# Nineteen trials on a nanobody against a Paenibacillus core-binding domain protein

The target is a core-binding (CB) domain-containing protein from Paenibacillus, and the binder is a nanobody. Residues in both are numbered sequentially along the chains shown.

Target sequence: MMFEKFLNHLQQLGKADKTIQNYVASWNAFEKWMRVADPLVTDACYATQKDISDYKRYMLKSGCLNGSPAKPSTMQFRFVQLNAIFRFFC

Starting nanobody: QVQLQESGGGLVQAGGSLRLSCAASGSIISINTAGWYRQAPGKQREFVAISFSGGTFYAGSVKGRFTISRDNAKNTVYLQMNSLEPEDTAVYYCNVDTLGGDYWGQGTQVTVSA

Backbone model:
Amino acid sequence: MMFEKFLNHLQQLGKADKTIQNYVASWNAFEKWMRVADPLVTDACYATQKDISDYKRYMLKSGCLNGSPAKPSTMQFRFVQLNAIFRFFC
Amino acid sequence: QVQLQESGGGLVQAGGSLRLSCAASGSIISINTAGWYRQAPGKQREFVAISFSGGTFYAGSVKGRFTISRDNAKNTVYLQMNSLEPEDTAVYYCNVDTLGGDYWGQGTQVTVSA
């Protein structure tokens, strides 16, 4: 699966386990949202740019991360990680 | 609320095997991501293994020896630990992330004797 390949790539590059865990957290949050927002997509790696933009807009509007308030800078960091994941997929 | 019950820990000789189980019960809305973490005395908790949609990922120190798996029908997560070493001695914690929340078990002790 594409996300597993991304994580293995990061490990081969020598990234710390904590850094890799942060990417997992960002992906997990997006994947959970995708199950509700676009249930016809069976794997979040097939999300469209519209899906990704909708997710970012939803998260900023909600002001929450996993049900807890989060700073906009924390959300932007998660979006940077999400962008990096999808660049690897392409 | 989701409750996690871990089992399968214990004392084993180096080179041996153990299989940990983590059964999730309660108001479960399917498991998104499941993982195992461990904490040795006097050390910080460290990542061991994660099972996510479409794949798995392991800490470098356990890769090739440990296998995470899950049975979604039983809402149960497993950790098969082979070729155990004294350095694997720790309390092992199950983590389950669902659409309804993030949950942790209370831990199960694994002790590997030389």

Every structure here is modelled, and every effect on binding is a computational call based on how a structure prediction model scored the interface; nothing was measured.

## 1. Glutamine in place of Tyr58

Predicted outcome of glutamine in place of Tyr58: it left the complex with the target essentially unchanged, so the starting design remained the running best. Position 58 is in CDR2, where the tyrosine's backbone hydrogen-bonded to the target's Gln11. The glutamine's backbone made the same bond. Since the contact came from the backbone, swapping an aromatic side chain for a polar one probably had little to disturb.

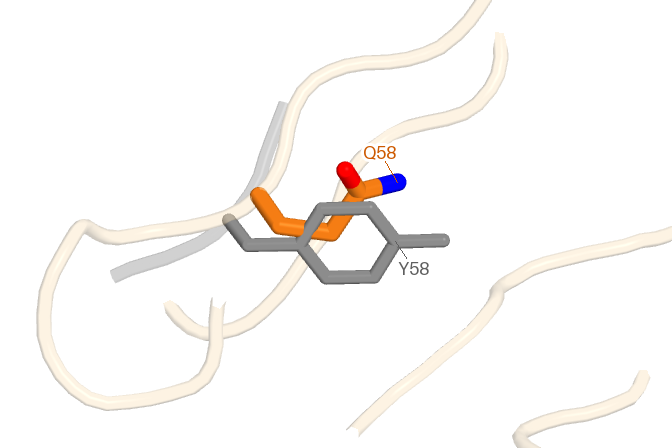
Close-up of glutamine in place of Tyr58, with the old side chain in gray and the new one in orange; target residues are blue in these views, but none is close enough to be drawn here. Only one of the repeated predictions is pictured each time, with dashes for its possible hydrogen bonds; the discussion ignores those that don't recur across predictions.

## 2. Methionine in place of Ile50

If we introduced methionine in place of Ile50, what we would see is steady predicted binding, and the mutation was not carried forward. Ile50, in CDR2, made only slight contact with the target's Val24. The longer methionine packed against that valine, while elsewhere the binder's Asn32 gained a hydrogen bond to Glu31 and the backbone of Thr56 gained one to Glu4. The contacts don't explain why these gains brought no predicted benefit.

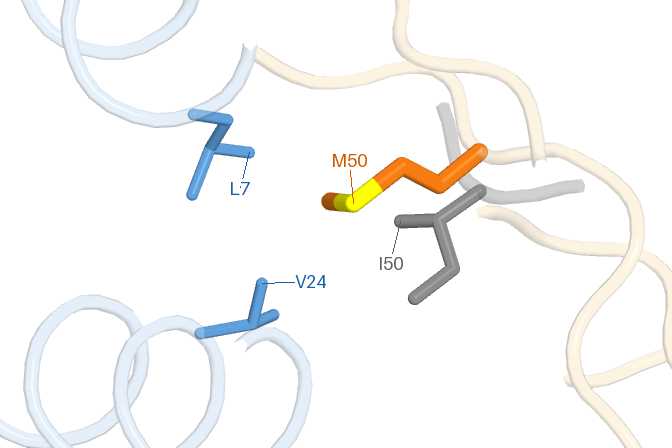
Close-up of methionine in place of Ile50, with the target's Leu7 and Val24.

## 3. Leucine in place of Thr33

Applied to this binder, leucine in place of Thr33 was predicted to be beneficial for binding the target, and it became part of the running best. In CDR1, Thr33 had hydrogen-bonded to the target's Asn28. Leucine gave up that bond and packed against Val24 and Asn28 instead, while the binder's Phe47 newly touched Asp17. A likely reason is that a larger nonpolar side chain makes better use of the neighboring valine than threonine does.

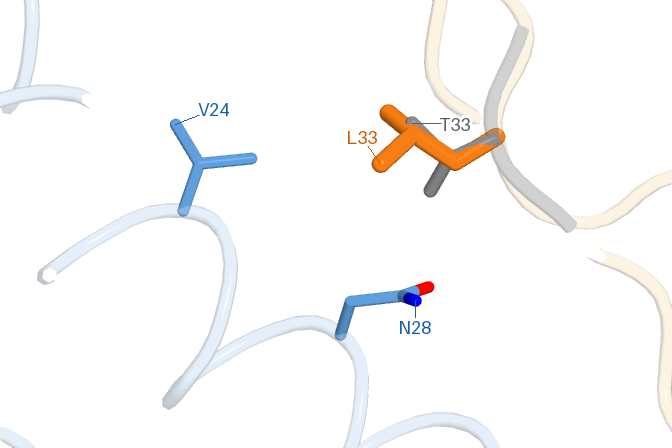
Close-up of leucine in place of Thr33, with the target's Val24 and Asn28.

## 4. Arginine in place of Ser30

Under arginine in place of Ser30, the predicted affinity of this binder did not move appreciably, and the running best stayed as it was. Ser30, in CDR1, sat at the edge of the target's Arg35 with little contact. Arginine packed against Arg35, but it also brought a second positive charge close by, and the binder's Asn32 lost its hydrogen bond to that same residue. The added contact may have been offset by the like charges and the lost bond.

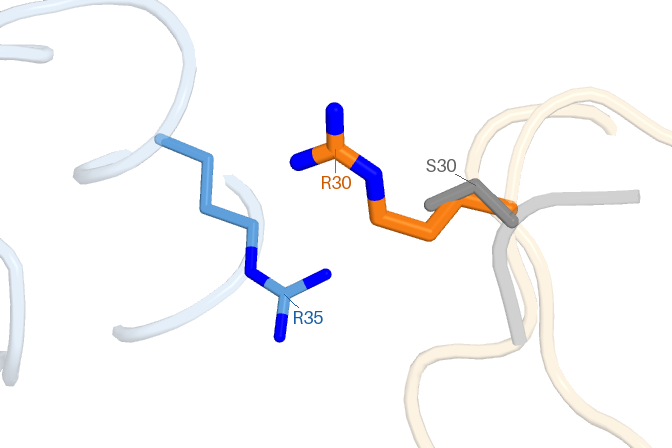
Close-up of arginine in place of Ser30, with the target's Arg35.

## 5. Aspartate in place of Ile31

Predicted outcome of aspartate in place of Ile31: it strongly destabilized the complex with the target, and the mutation was dropped. Ile31, in CDR1, made only marginal contact with the target's Arg35. With aspartate the model no longer settled on a reliable placement, so no new contacts can be read. The old ones don't explain the size of the loss, especially as a negative charge near an arginine might have been expected to help.

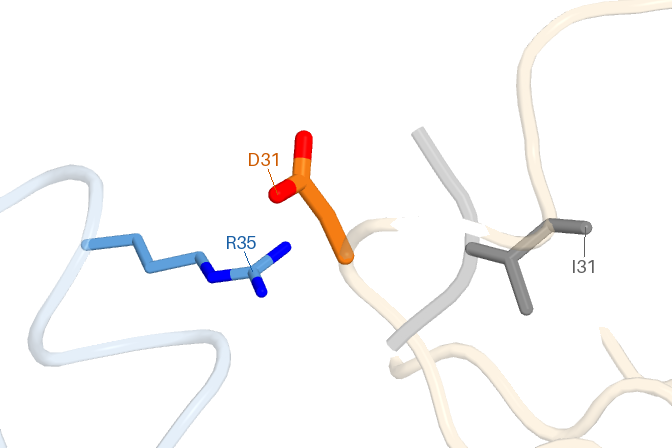
Close-up of aspartate in place of Ile31, laid onto the earlier design's pose, with the target's Arg35.

## 6. Histidine in place of Phe52

If we introduced histidine in place of Phe52, what we would see is much looser predicted binding, and the running best was kept. Phe52, in CDR2, packed against the target's Phe3, Glu4 and Leu7. The histidine variant gave no dependable pose, so its contacts are unknown. Histidine is also aromatic but more polar, which probably suits a spot beside Phe3 and Leu7 less well.

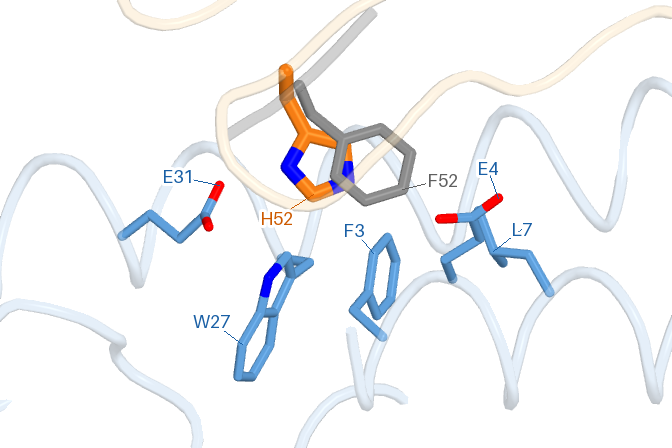
Close-up of histidine in place of Phe52, with the target's Phe3, Glu4, Leu7, Trp27 and Glu31.

## 7. Asparagine in place of Thr98

Applied to this binder, asparagine in place of Thr98 was predicted to be detrimental to binding the target, and it was not carried forward. Thr98 is in CDR3, where its backbone hydrogen-bonded to the target's Lys32. The model could not place the asparagine variant with confidence. Since the known contact belonged to the backbone, which any residue has, the contacts alone don't say why the side chain mattered.

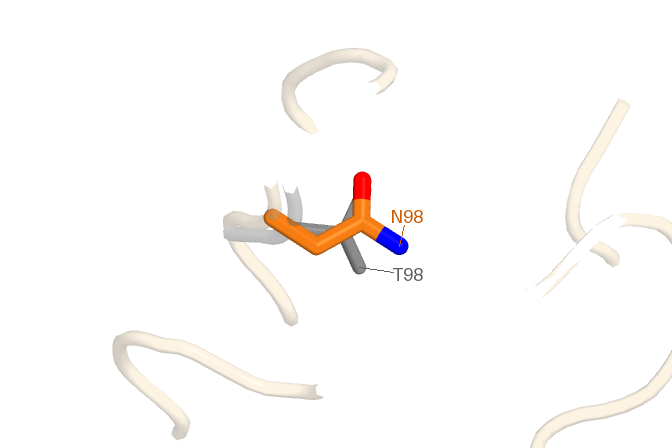
Close-up of asparagine in place of Thr98, where no target residue is close enough to be drawn.

## 8. Asparagine in place of Leu99

Under asparagine in place of Leu99, the predicted affinity of this binder moved downward, and leucine was retained. Leu99, in CDR3, packed against the target's Lys32. Asparagine hardly reached that lysine, and three hydrogen bonds disappeared elsewhere: Asn32 to Asn28, Tyr37 to Gln21, and the backbone of Thr98 to Lys32. The shorter, polar side chain probably could not replace leucine's packing.

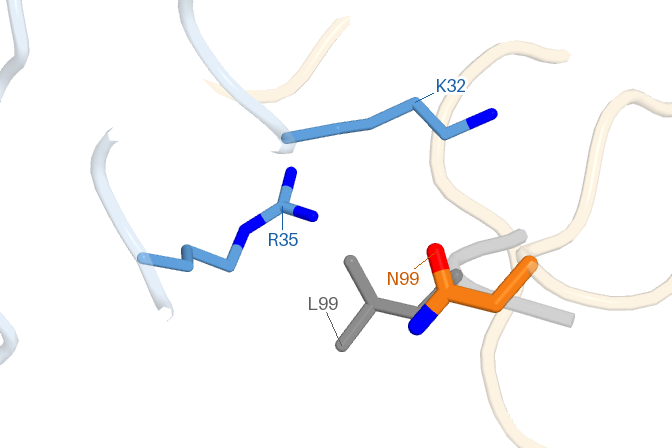
Close-up of asparagine in place of Leu99, with the target's Lys32 and Arg35.

## 9. Glutamate in place of Leu99

Predicted outcome of glutamate in place of Leu99: it strongly destabilized the complex with the target, so the running best again kept its leucine. The leucine's packing against Lys32 was the contact at stake. A negative charge might be expected to suit that lysine, yet the model found no trustworthy pose. One possible reason is that this spot favors a nonpolar side chain over a charged one.

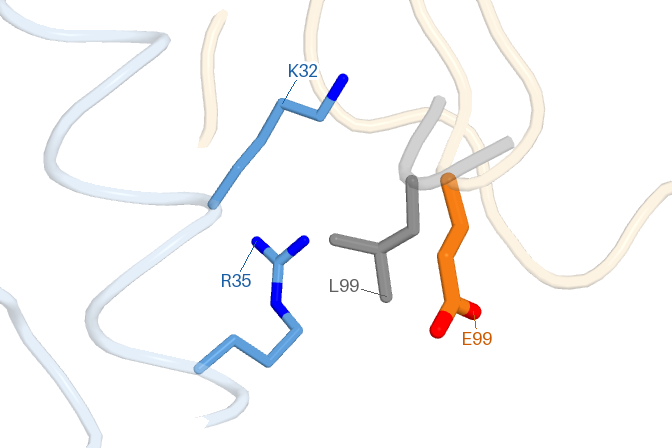
Close-up of glutamate in place of Leu99, with the target's Lys32 and Arg35.

## 10. Tyrosine in place of Leu99

If we introduced tyrosine in place of Leu99, what we would see is looser predicted binding, and the mutation was set aside. The same CDR3 leucine, packed against the target's Lys32, was replaced by a bulkier aromatic residue with a polar hydroxyl. The resulting pose was too uncertain to read. Size may be the difficulty, with tyrosine too large for the space leucine fills, though the contacts cannot confirm it.

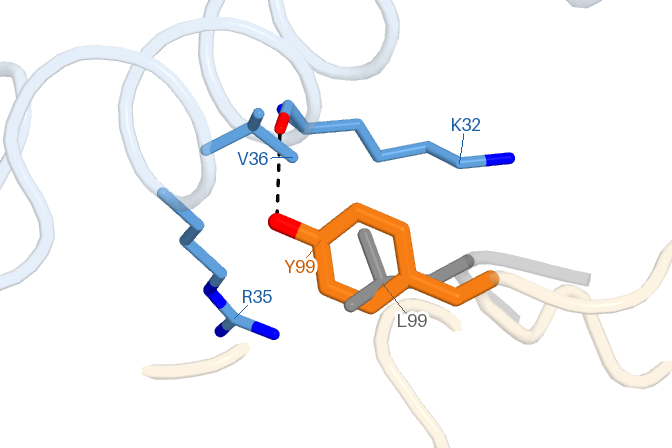
Close-up of tyrosine in place of Leu99, with the target's Lys32, Arg35 and Val36.

## 11. Serine in place of Leu33

Applied to this binder, serine in place of Leu33 was predicted to be detrimental to binding the target, and Leu33 stayed. This revisited the CDR1 position changed in trial 3. Serine hydrogen-bonded to the target's Asn28, as the original threonine had, but the packing on Val24 and Asn28 was gone. The binder's Asn32 lost its bond to Asn28, Phe47 its contact with Asp17, and Ile50 its contact with Val24. This again suggests that nonpolar bulk is worth more here than one hydrogen bond.

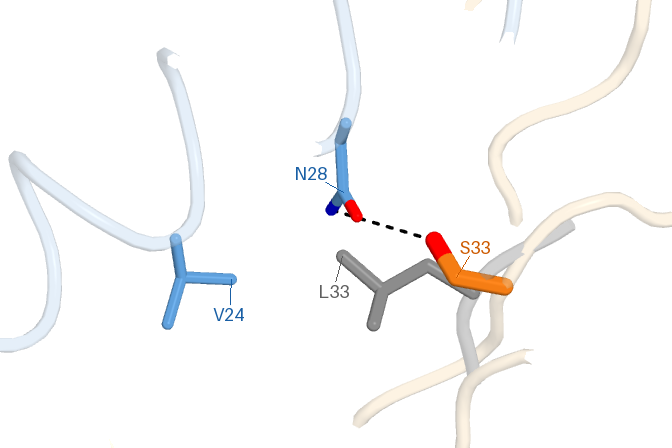
Close-up of serine in place of Leu33, with the target's Val24 and Asn28.

## 12. Leucine in place of Phe57

Under leucine in place of Phe57, the predicted affinity of this binder moved sharply downward, and the phenylalanine was kept. Phe57, in CDR2, packed against four target residues: Leu7, Asn8, Gln11 and Ile20. The leucine variant had no reliable pose. Leucine is nonpolar too, but smaller and not aromatic, so it probably could not fill the same space among those residues.

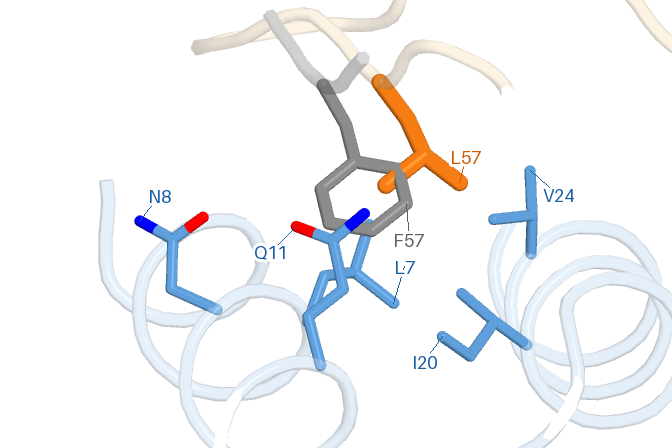
Close-up of leucine in place of Phe57, with the target's Leu7, Asn8, Gln11, Ile20 and Val24.

## 13. Isoleucine in place of Thr98

Predicted outcome of isoleucine in place of Thr98: it destabilized the complex with the target, and the running best did not change. In CDR3, the threonine's backbone bond to the target's Lys32 was lost, leaving isoleucine with only a glancing contact there. The neighboring Leu99 also stopped packing against Lys32. The lost contacts fit the weaker prediction, though they don't show why this side chain disturbed them.

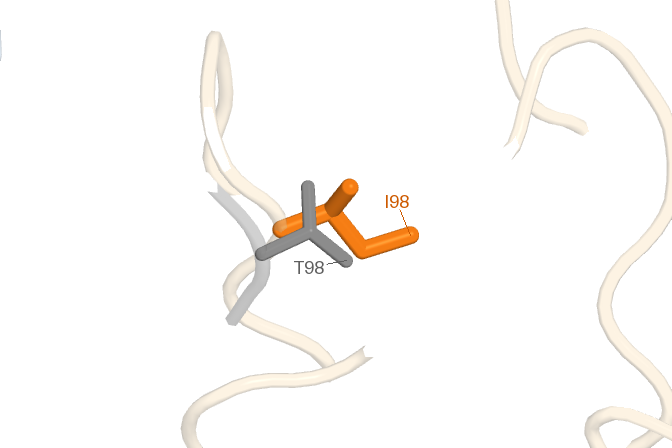
Close-up of isoleucine in place of Thr98, where no target residue is close enough to be drawn.

## 14. Tryptophan in place of Asp97

If we introduced tryptophan in place of Asp97, what we would see is much looser predicted binding, and the aspartate was kept. Asp97, in CDR3, hydrogen-bonded to the target's Asn28 and formed a salt bridge with Lys32. No confident placement emerged for the tryptophan variant. Tryptophan carries no negative charge, so it could not have kept the salt bridge, which is a likely part of the loss.

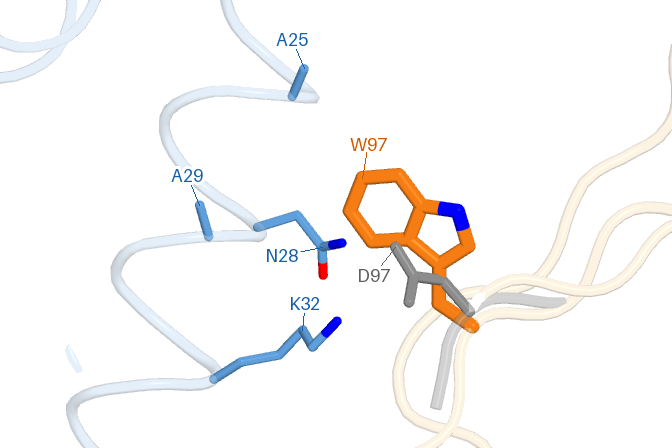
Close-up of tryptophan in place of Asp97, laid onto the earlier design's pose, with the target's Ala25, Asn28, Ala29 and Lys32.

## 15. Valine in place of Ala59

Applied to this binder, valine in place of Ala59 was predicted to be roughly neutral for binding the target, and it was not carried forward. Ala59, in CDR2, lay at the fringe of the target's Gln11 and Asp17, and valine did no more. The binder's Tyr37 lost its hydrogen bond to Gln21. With so little contact at position 59, a modest increase in nonpolar size probably had little to act on.

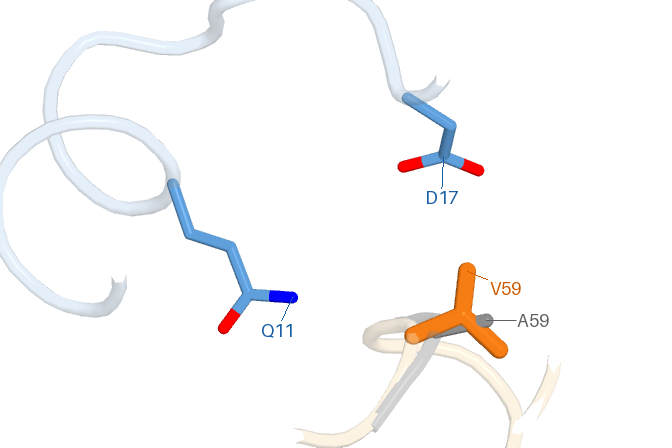
Close-up of valine in place of Ala59, with the target's Gln11 and Asp17.

## 16. Isoleucine in place of Asn32, with valine in place of Ala59

Under isoleucine in place of Asn32 combined with valine in place of Ala59, the predicted affinity of this binder did not move appreciably, and neither mutation was adopted. Asn32, in CDR1, hydrogen-bonded to the target's Asn28 and Arg35 and packed against Lys32 and Arg35. Isoleucine lost the bonds but packed on Glu31, Lys32 and Arg35. Val59 stayed marginal, and Tyr37 again lost its bond to Gln21. As valine alone had also been neutral, the added isoleucine seems tolerated, perhaps because packing made up for the lost bonds.

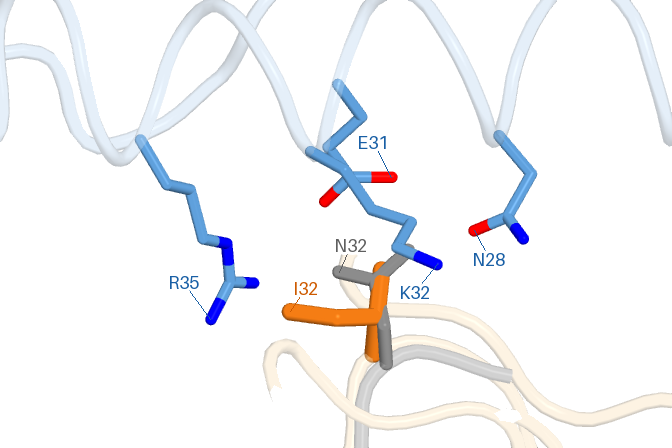
Close-up of isoleucine in place of Asn32, with the target's Asn28, Glu31, Lys32 and Arg35.

## 17. Aspartate in place of Asn32

Predicted outcome of aspartate in place of Asn32: it strongly destabilized the complex with the target, and the asparagine remained. Aspartate is close to asparagine in size but negatively charged, and the model returned no pose worth reading. The target's Lys32 and Arg35 might have been expected to welcome that charge, while Glu31 would not. The contacts don't settle why the loss was so large.

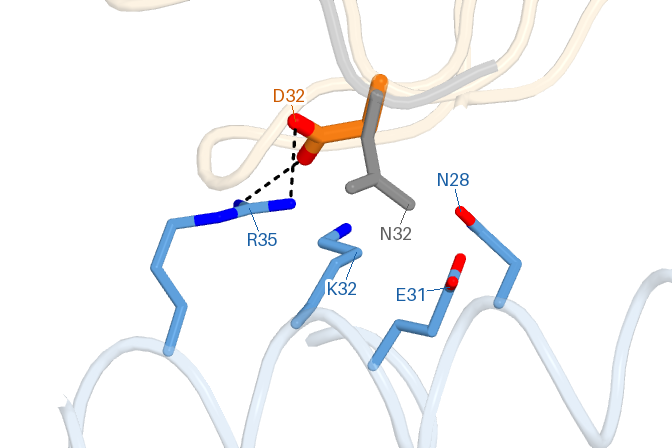
Close-up of aspartate in place of Asn32, with the target's Asn28, Glu31, Lys32 and Arg35.

## 18. Leucine in place of Phe52, with lysine in place of Gly54

If we introduced leucine in place of Phe52 together with lysine in place of Gly54, what we would see is tighter predicted binding, and both mutations entered the running best. In CDR2, Leu52 packed against the same target residues as the phenylalanine: Phe3, Glu4 and Leu7. Gly54 had made a backbone-to-backbone hydrogen bond with Met1; Lys54 instead packed against Asp43 and formed a salt bridge with it. The backbone of Thr56 also bonded to Glu4. The new charge pairing is a plausible source of the gain, but the two mutations were not separated.

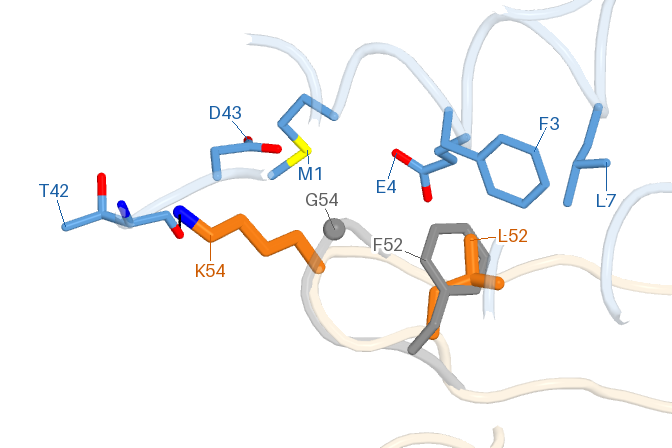
Close-up of leucine in place of Phe52 and lysine in place of Gly54, with the target's Met1, Phe3, Glu4, Leu7, Thr42 and Asp43.

## 19. Asparagine in place of Ile50

Applied to this binder, asparagine in place of Ile50 was predicted to be strongly beneficial for binding the target, and it joined the running best. Ile50, in CDR2, had only grazed the target's Gln21 and Val24. Asparagine hydrogen-bonded to Gln21. A polar side chain probably suits that glutamine better than a nonpolar one, which fits the lack of benefit from methionine in trial 2.

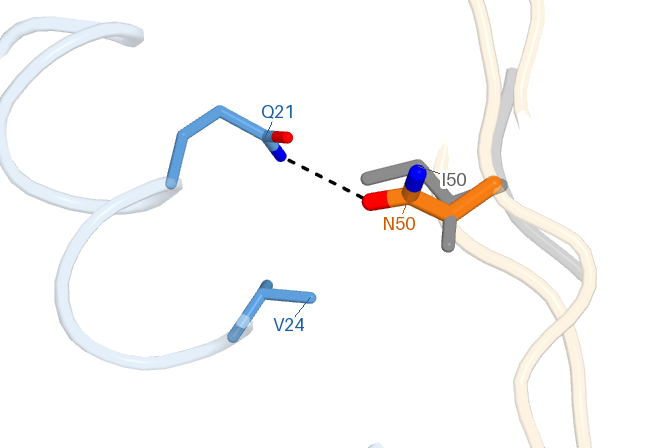
Close-up of asparagine in place of Ile50, with the target's Gln21 and Val24.

## The final design

The overall best is the design from trial 19, which carries Leu33, Asn50, Leu52 and Lys54. It was predicted to bind far better than the starting nanobody.

Final nanobody: QVQLQESGGGLVQAGGSLRLSCAASGSIISINLAGWYRQAPGKQREFVANSLSKGTFYAGSVKGRFTISRDNAKNTVYLQMNSLEPEDTAVYYCNVDTLGGDYWGQGTQVTVSA

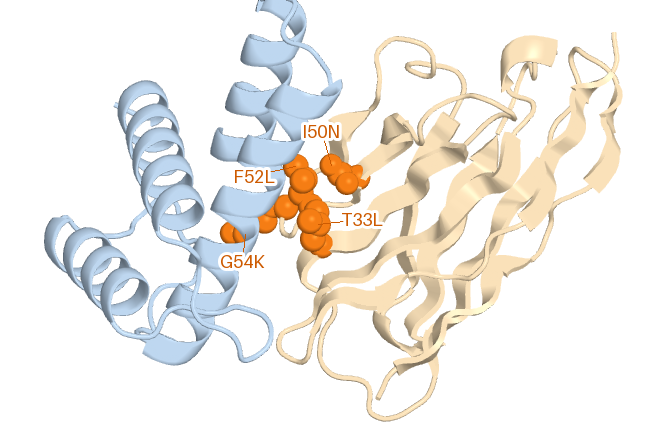
The whole final complex, with the target in pale blue, the binder in pale orange, and the side chains that differ from the start as orange spheres.

## What this target wants from a binder

The predictions favor nonpolar side chains at three binder positions. Position 33 does best with leucine against the target's Val24; threonine and serine, which bond to Asn28 instead, ranked lower. Position 57 needs the full size of phenylalanine among Leu7, Asn8, Gln11 and Ile20. Position 99 favors leucine against Lys32, and asparagine, glutamate and tyrosine all lost ground.

Position 52 accepts leucine beside Phe3 and Leu7, but histidine is best avoided. Lysine at 54 can pair with Asp43, though its benefit was only seen together with Leu52. Position 50 favors asparagine, which can bond to Gln21, over isoleucine or methionine.

In CDR3, the predictions favor keeping Asp97 for its salt bridge with Lys32, and Thr98, where both replacements did worse for reasons that remain unclear. In CDR1, avoid aspartate at 31 and 32, even with Lys32 and Arg35 nearby: a favorable charge on paper did not rescue either one. Positions 30, 58 and 59 tolerated the changes tried but offered no clear gain.